Side-chain substitutions in a nanobody designed against a Hoeflea protein

The target was a STAS/SEC14 domain-containing protein from Hoeflea, or possibly one domain of it: MITVLEGYPDDVLAVSFTGTVTANDYETVLVPETSRRVDQHGSIRLLCQMGPEFEAMAPGAMWSDTKLGLSRWSDFERLAFVSDVVWLRDAIMIFAPVLHYPVRTFANAELAQARAWVLEGK

The starting nanobody, numbered sequentially and not by an antibody scheme, was: QVQLQESGGGLVQAGGSLRLSCAASGNISGIFAMGWYRQAPGKEREFVAGILGGLTVYADSVKGRFTISRDNAKNTVYLQMNSLKPEDTAVYYCAAHDLEYLKEYWGQGTQVTVSS

Folding the sequences together gives this model.
């Protein structure tokens, strides 16, 4: 499941991944919410939380080269990634240089710091 | 639940080329990223190249010489290594990152030796 978190400005998309996250969740929540906000504001910031309630990504979606791939990541001004999975944070930082905008990772206990950082200057 | 099998290593003269392959099998549906790391004797394992969807990234030391690619039909990732240098001598490891089981998988490694 992908849930949009409340308490953020409209040009900041904050989402929480919980339970099993599917390709349908990506297509029906993340893509529309991103597209609407980018259309309205030009560029947006993203906070993505894979917290304690996150269990899995659904099979198949991430291995295939789909139209919903990483091309959407160019639409962001800033990315905060929140997870306790150390190798996952490390992998995000390995790919961060190709994204052309600031990327930071945070532990789950640092969600408040991630919120503060993604809201910086707003 | 994921097995990675590397191949293509060997001995080559400086300036030569090698192509490494990493075939993934088992429950691969959760793999979101794959990549290559290397470890020279007495050194820490270092990142070489990675692929996530259509996105590729390279360590500075191999940019312009190495190319990572993916064949989705074969579930295989390749590392084309051109203009090889003695400094590229290492054991090369394939890694896969799985979000279904929140795990990192490693191959057993393949030796690449570049003679001067």
């Amino acid at each position: 499941m992908i849930t949009v978190l409340e308490g953020y400005p409209d040009d900041v998309l904050a989402v929480s991944f919980t339970g099993t996250v599917t390709a349908n969740d990506y297509e029906t929540v993340l893509v529309p919410e991103t597209s609407r906000r980018v259309d309205q504001h030009g560029s947006i910031r993203l906070l993505c939380q894979m917290g304690p309630e996150f269990e899995a990504m659904a099979p198949g979606a991430m291995w295939s080269d789909t139209k919903l791939g990483l091309s959407r990541w160019s639409d962001f001004e800033r990315l905060a990634f929140v997870s306790d999975v150390v190798w996952l944070r490390d992998a995000i930082m390995i790919f961060a240089p190709v994204l052309h905008y600031p990327v930071r990772t945070f532990a789950n206990a640092e969600l408040a710091q991630a919120r503060a950082w993604v809201l910086e200057g707003k | 639940q994921v097995q990675l099998q590397e191949s293509g290593g060997g001995l080559v003269q400086a300036g030569g080329s090698l192509r490494l392959s990493c075939a993934a099998s088992g429950n691969i549906s959760g793999i979101f990223a794959m990549g290559w790391y290397r470890q020279a004797p007495g050194k820490e394992r270092e990142f070489v190249a990675g692929i996530l969807g259509g996105l590729t990234v390279y360590a500075d030391s191999v940019k312009g010489r190495f190319t990572i690619s993916r064949d989705n039909a074969k579930n295989t990732v390749y590392l084309q290594m051109n203009s090889l240098k003695p400094e590229d001598t290492a054991v090369y490891y394939c890694a896969a990152h799985d979000l279904e089981y929140l795990k990192e998988y490693w191959g057993q490694g393949t030796q690449v030796t570049v003679s001067s």

Nothing was measured in a laboratory; every structure and effect was a computed prediction.

Round one changed the binder's Ala33 to His and Leu102 to Lys. The predicted interaction was far weaker than that of the starting design. Ala33 in CDR1 had grazed the target's Phe95, and the backbone of Leu102 in CDR3 had hydrogen-bonded to the target's Trp87. The variant could not be placed reliably. Added bulk or charge beside these aromatic rings may have been responsible.

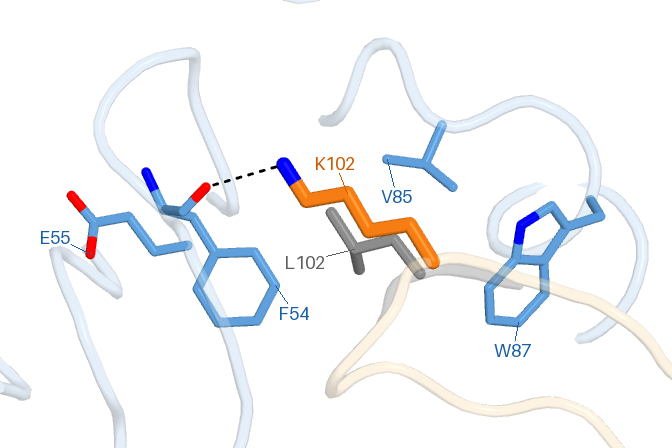
Leu102 to Lys near the target's Phe54, Val85 and Trp87, with the old side chain gray, the new one orange and target residues blue. Dashes in these pictures mark polar contacts in a single prediction; a bond that most other predictions lack is treated as absent in the text.

Round two modeled Leu102 to Ile with Glu104 to Lys, and the pair appeared to impair binding. Both CDR3 residues had met the target's Trp87, Leu102 by its hydrogen bond and Glu104 by packing. No dependable pose emerged, and the effects of altered branching and reversed charge could not be separated.

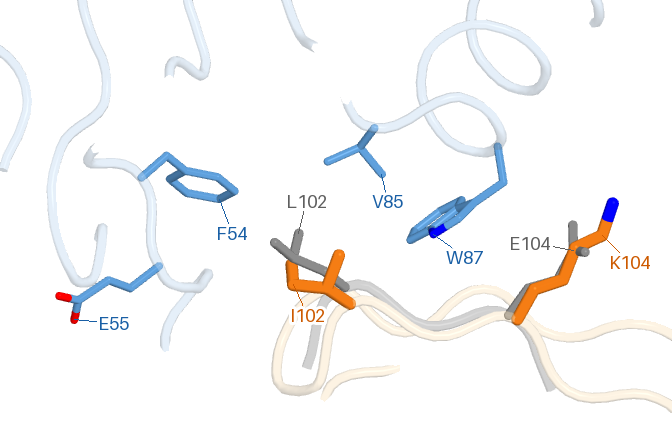
Leu102 to Ile and Glu104 to Lys near the target's Phe54, Val85 and Trp87.

With Ile31 to Leu in round three, the binder was predicted to bind less readily. Ile31 in CDR1 had rested against the target's Trp63, whereas the variant's position was uncertain. Since the two side chains are isomers, shape probably mattered more than hydrophobicity.

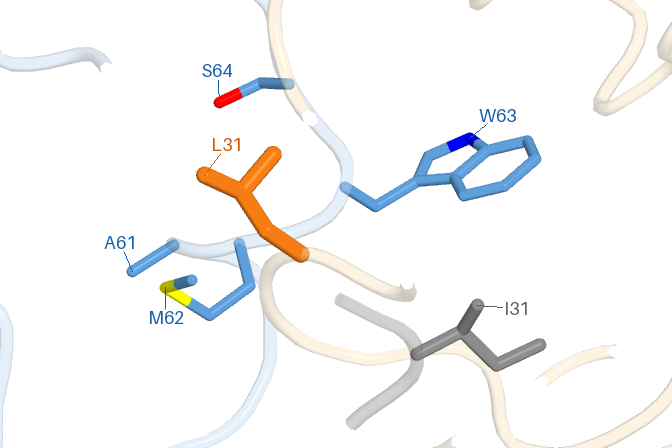
Ile31 to Leu, overlaid on the earlier pose, near the target's Met62 and Trp63.

In round four, Glu100 to Asp greatly weakened the predicted interaction. Glu100 in CDR3 had lain against Pro59 in a target loop, and the variant found no clear seat. Aspartate keeps the charge but is one methylene shorter, which suggested a need for reach or aliphatic surface.

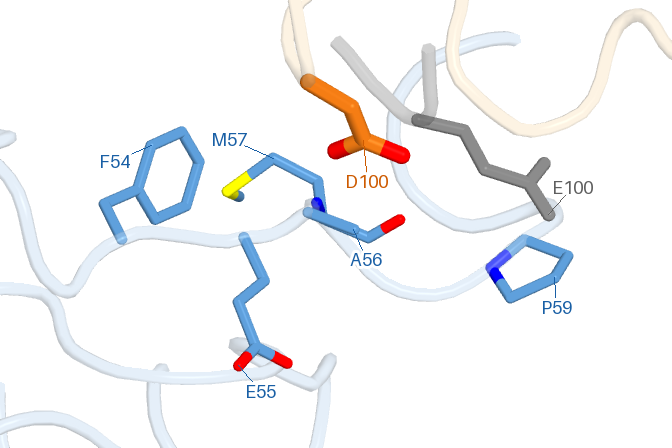
Glu100 to Asp, overlaid on the earlier pose, near the target's Met57 and Pro59.

Round five modeled His97 to Glu with Leu102 to Pro, which appeared to impair binding severely. Both CDR3 residues had engaged the target's Trp87, and the new arrangement was unresolved. Proline restricts the backbone and lacks an amide hydrogen, so it may have disturbed the hydrogen bond, although the added charge could also have contributed.

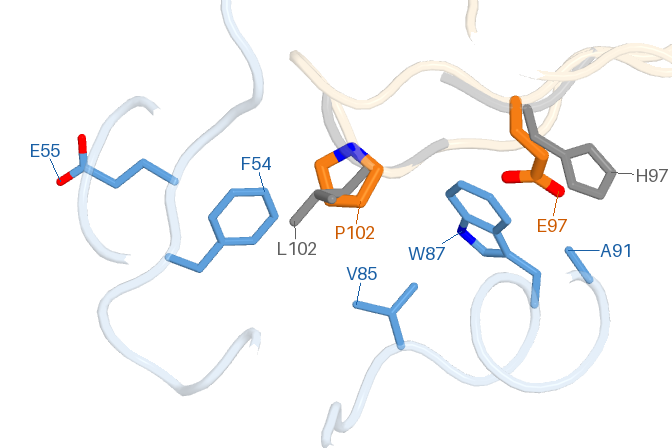
His97 to Glu and Leu102 to Pro, overlaid on the earlier pose, near the target's Val85, Trp87 and Ala91.

Given Leu99 to Ile and Leu102 to Ile in round six, the binder was expected to bind less readily. Leu99 in CDR3 had formed a backbone-to-backbone hydrogen bond with the target's Met57 while packing against Met57 and Leu88. The variant had no trustworthy pose. Branching close to the backbone may have crowded this hydrogen bond or the one from Leu102.

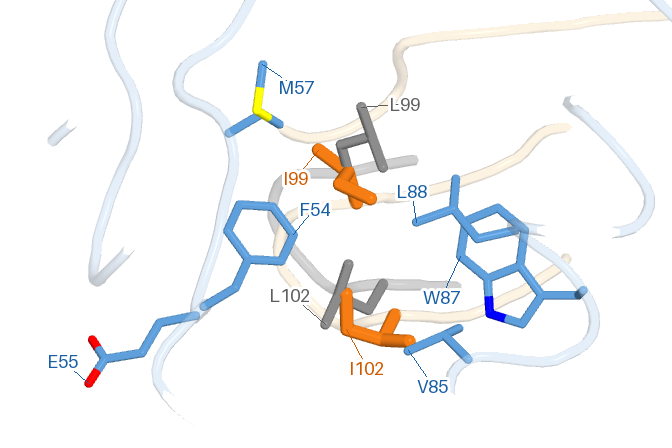
Leu99 to Ile and Leu102 to Ile near the target's Met57, Trp87 and Leu88.

In round seven, Glu104 to Ser cost the predicted interaction much of its strength. Glu104 had leaned on the target's Trp87, and the serine variant could not be positioned with confidence. Serine may have been too short to cover the indole ring.

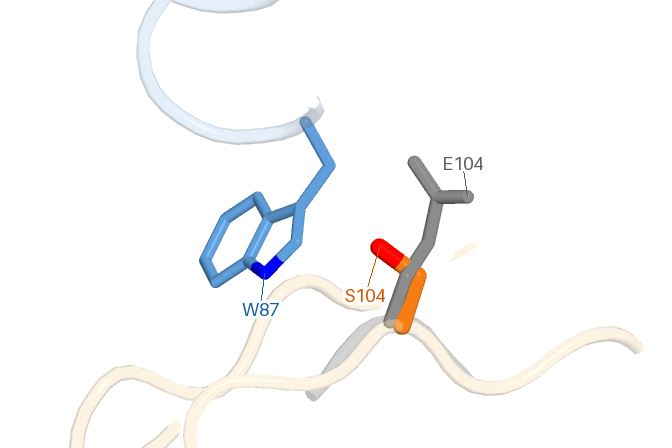
Glu104 to Ser beside the target's Trp87.

Round eight combined Ile51 to Val, His97 to Ile and Leu99 to Val, which appeared to impair modeled binding sharply. Ile51 in CDR2 had only skimmed the target's Phe95, while His97 had packed against Trp87 and Leu99 against Met57 and Leu88. No reliable complex resulted. Shortening Leu99 was a plausible cause, but it was not tested alone.

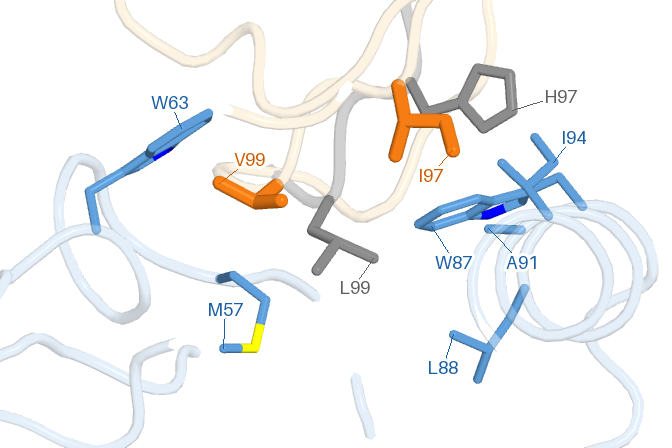
Leu99 to Val and His97 to Ile near the target's Met57, Trp87 and Leu88.

With Gly53 to Leu in round nine, the binder was predicted to bind about as before. The CDR2 glycine had brushed the target's Leu70. Leucine packed against the target's Trp63, and the binder's framework Tyr37 gained contact with the target's Ile94. The extra packing brought no evident benefit, and the starting design remained the best so far.

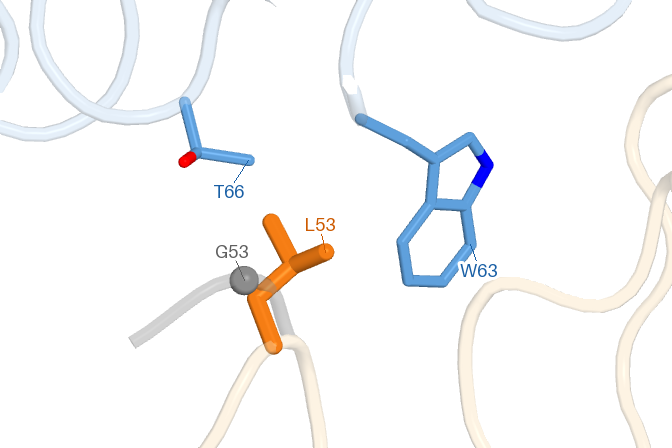
Gly53 to Leu near the target's Trp63 and Thr66.

Round ten changed Ser29 to Gly, Leu52 to Ile and Lys103 to Asn. The predicted interaction gained strength, and all three were carried forward. In CDR2, Ile52 kept leucine's contact with the target's Phe95 and added Leu70. In CDR1, Gly29 only grazed the target's Pro59, giving up serine's packing there and its backbone hydrogen bond to Gly60. Position 103 in CDR3 stayed at the fringe of the target's Trp87.

Elsewhere, the binder's Tyr37 and His97 gained the target's Ile94 and Ala91, respectively, while its Phe32 and Arg70 lost Met62 and Trp63. A closer fit to the hydrophobic helical surface may have outweighed the losses, though no single substitution could be credited.

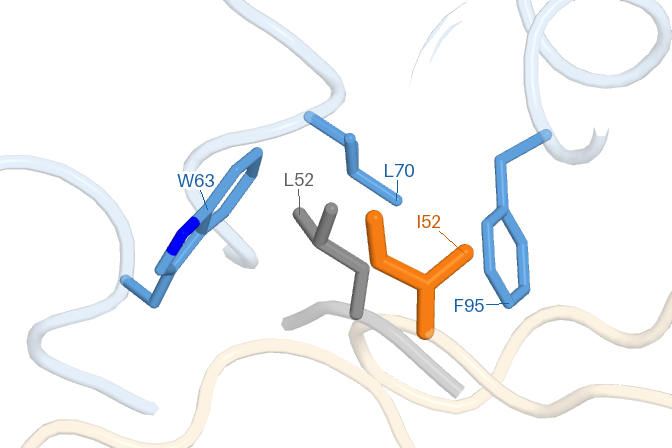
Leu52 to Ile near the target's Trp63, Leu70 and Phe95.

Round eleven modeled His97 to Asp, which appeared to impair binding greatly relative to the best design so far. Histidine had packed against the target's Trp87 and Ala91, and the variant's placement was doubtful. A small carboxylate may have been a poor replacement for the ring in this particular setting.

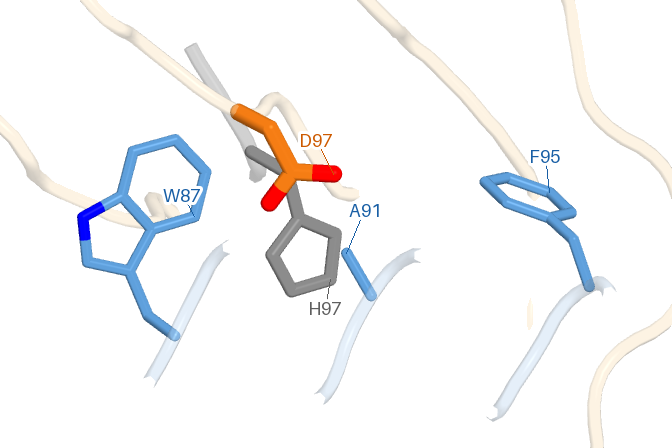
His97 to Asp near the target's Trp87, Ala91 and Phe95.

With Glu104 to Lys alone in round twelve, the binder was predicted to bind far less readily. Glutamate's packing against the target's Trp87 gave way to an unresolved pose. Lysine is long enough to reach the ring, so that contact did not explain the loss.

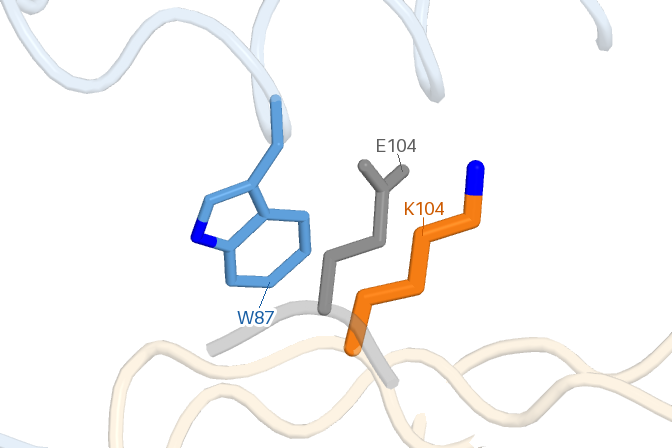
Glu104 to Lys beside the target's Trp87.

In round thirteen, Leu55 to Asn strengthened the predicted interaction and was retained. Asparagine in CDR2 packed against the target's Leu70 and Val98, as leucine had. The binder's Phe32 regained the target's Met62, and its Ile52 reached Val98. Asparagine often suits tight turns, so it may have helped the loop settle despite its nonpolar partners.

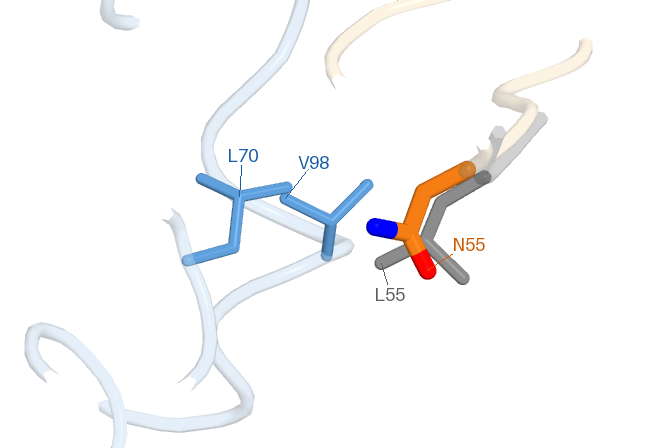
Leu55 to Asn near the target's Leu70 and Val98.

Round fourteen modeled Ile28 to Thr with Glu104 to Lys. The pair appeared to enhance binding, and both were kept. Ile28 in CDR1 had made no steady contact, whereas threonine lightly touched the target's Trp63. Lys104 packed against Trp87 as glutamate had, and the binder's His97 lost the target's Ala91. Lysine can lie along an indole ring, yet the same substitution had fared badly in round twelve. Thr28 or Asn55 may have made the difference, but the contacts did not show how.

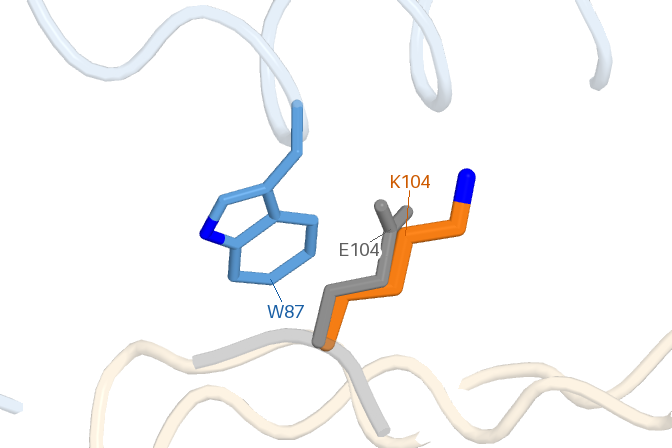
Glu104 to Lys, in the round-fourteen variant, beside the target's Trp87.

With Gly30 to Ala, Phe32 to Met and Ala33 to Ser in round fifteen, the binder was expected to bind much less readily. In CDR1, Gly30 had skimmed the target's Met62, Phe32 had packed against Trp87 and Leu88, and Ala33 had by then settled against Phe95. The variant had no credible pose. Loss of the aromatic ring, a hydroxyl beside Phe95 or a stiffer backbone could each have contributed.

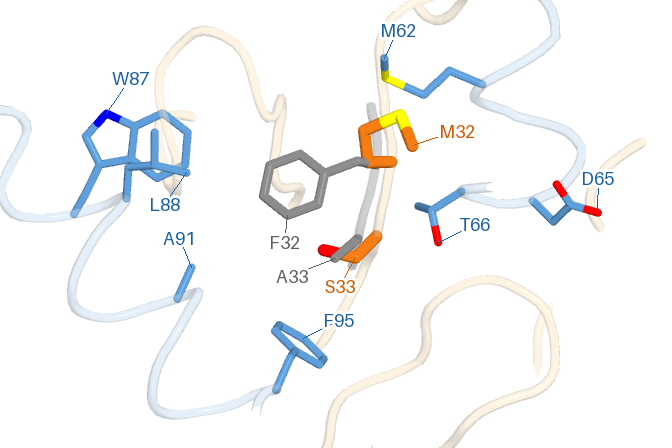
Phe32 to Met and Ala33 to Ser, overlaid on the earlier pose, near the target's Trp87, Leu88 and Phe95.

Round sixteen returned to His97 to Asp. The predicted interaction gained strength over the best design so far, and the substitution was kept. Aspartate packed against the target's Trp87 as histidine had, while the binder's Ile52 lost the target's Val98. The contacts did not explain the reversal from round eleven. Possibly the binder's new Lys104 offset the negative charge, or histidine mattered less once it no longer met Ala91.

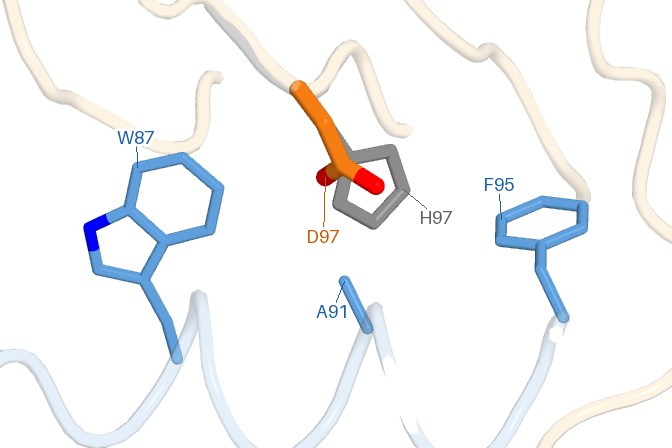
His97 to Asp, in the round-sixteen variant, near the target's Trp87, Ala91 and Phe95.

This variant was the best overall, with a confidently modeled interface and far stronger predicted binding than the start. It carried Thr28, Gly29, Ile52, Asn55, Asp97, Asn103 and Lys104: QVQLQESGGGLVQAGGSLRLSCAASGNTGGIFAMGWYRQAPGKEREFVAGIIGGNTVYADSVKGRFTISRDNAKNTVYLQMNSLKPEDTAVYYCAADDLEYLNKYWGQGTQVTVSS

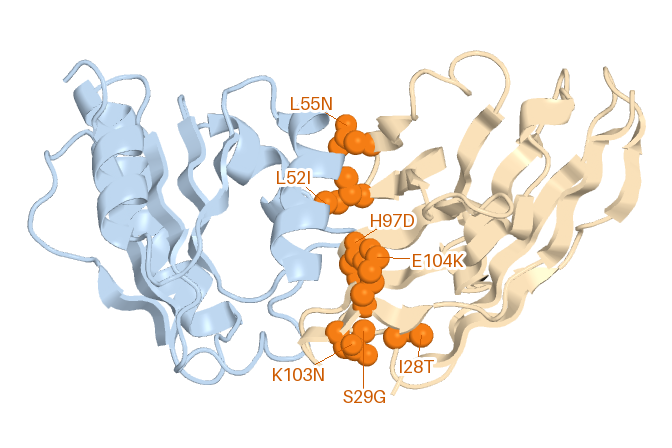
The final complex, with the target pale blue, the binder pale orange and side chains that differ from the start as orange spheres.

The predictions favored a binder that covered the target's hydrophobic helical surface. The target's Trp87 was surrounded by the binder's aromatic Phe32, which also met Leu88, and by Asp97 and the long Lys104. The target's Phe95 was covered by the binder's small Ala33 and aliphatic Ile52 and Val57, and its Ile94 by the framework rings of Tyr37 and Phe47. Beside the target's Leu70 and Val98, asparagine was preferred to leucine at binder position 55.

Along the target's loops, the predictions favored Leu99 with its backbone hydrogen bond to Met57, the full length of Glu100 against Pro59, and Leu102, which ended up against Phe54 and Val85. They argued against Leu31, Asp100 and Ser104 in the starting binder, and every combination that replaced Phe32, Ala33, Leu99 or Leu102 lost ground. Asp97 and Lys104 were favored only alongside other substitutions, so their predicted value depended on the rest of the design.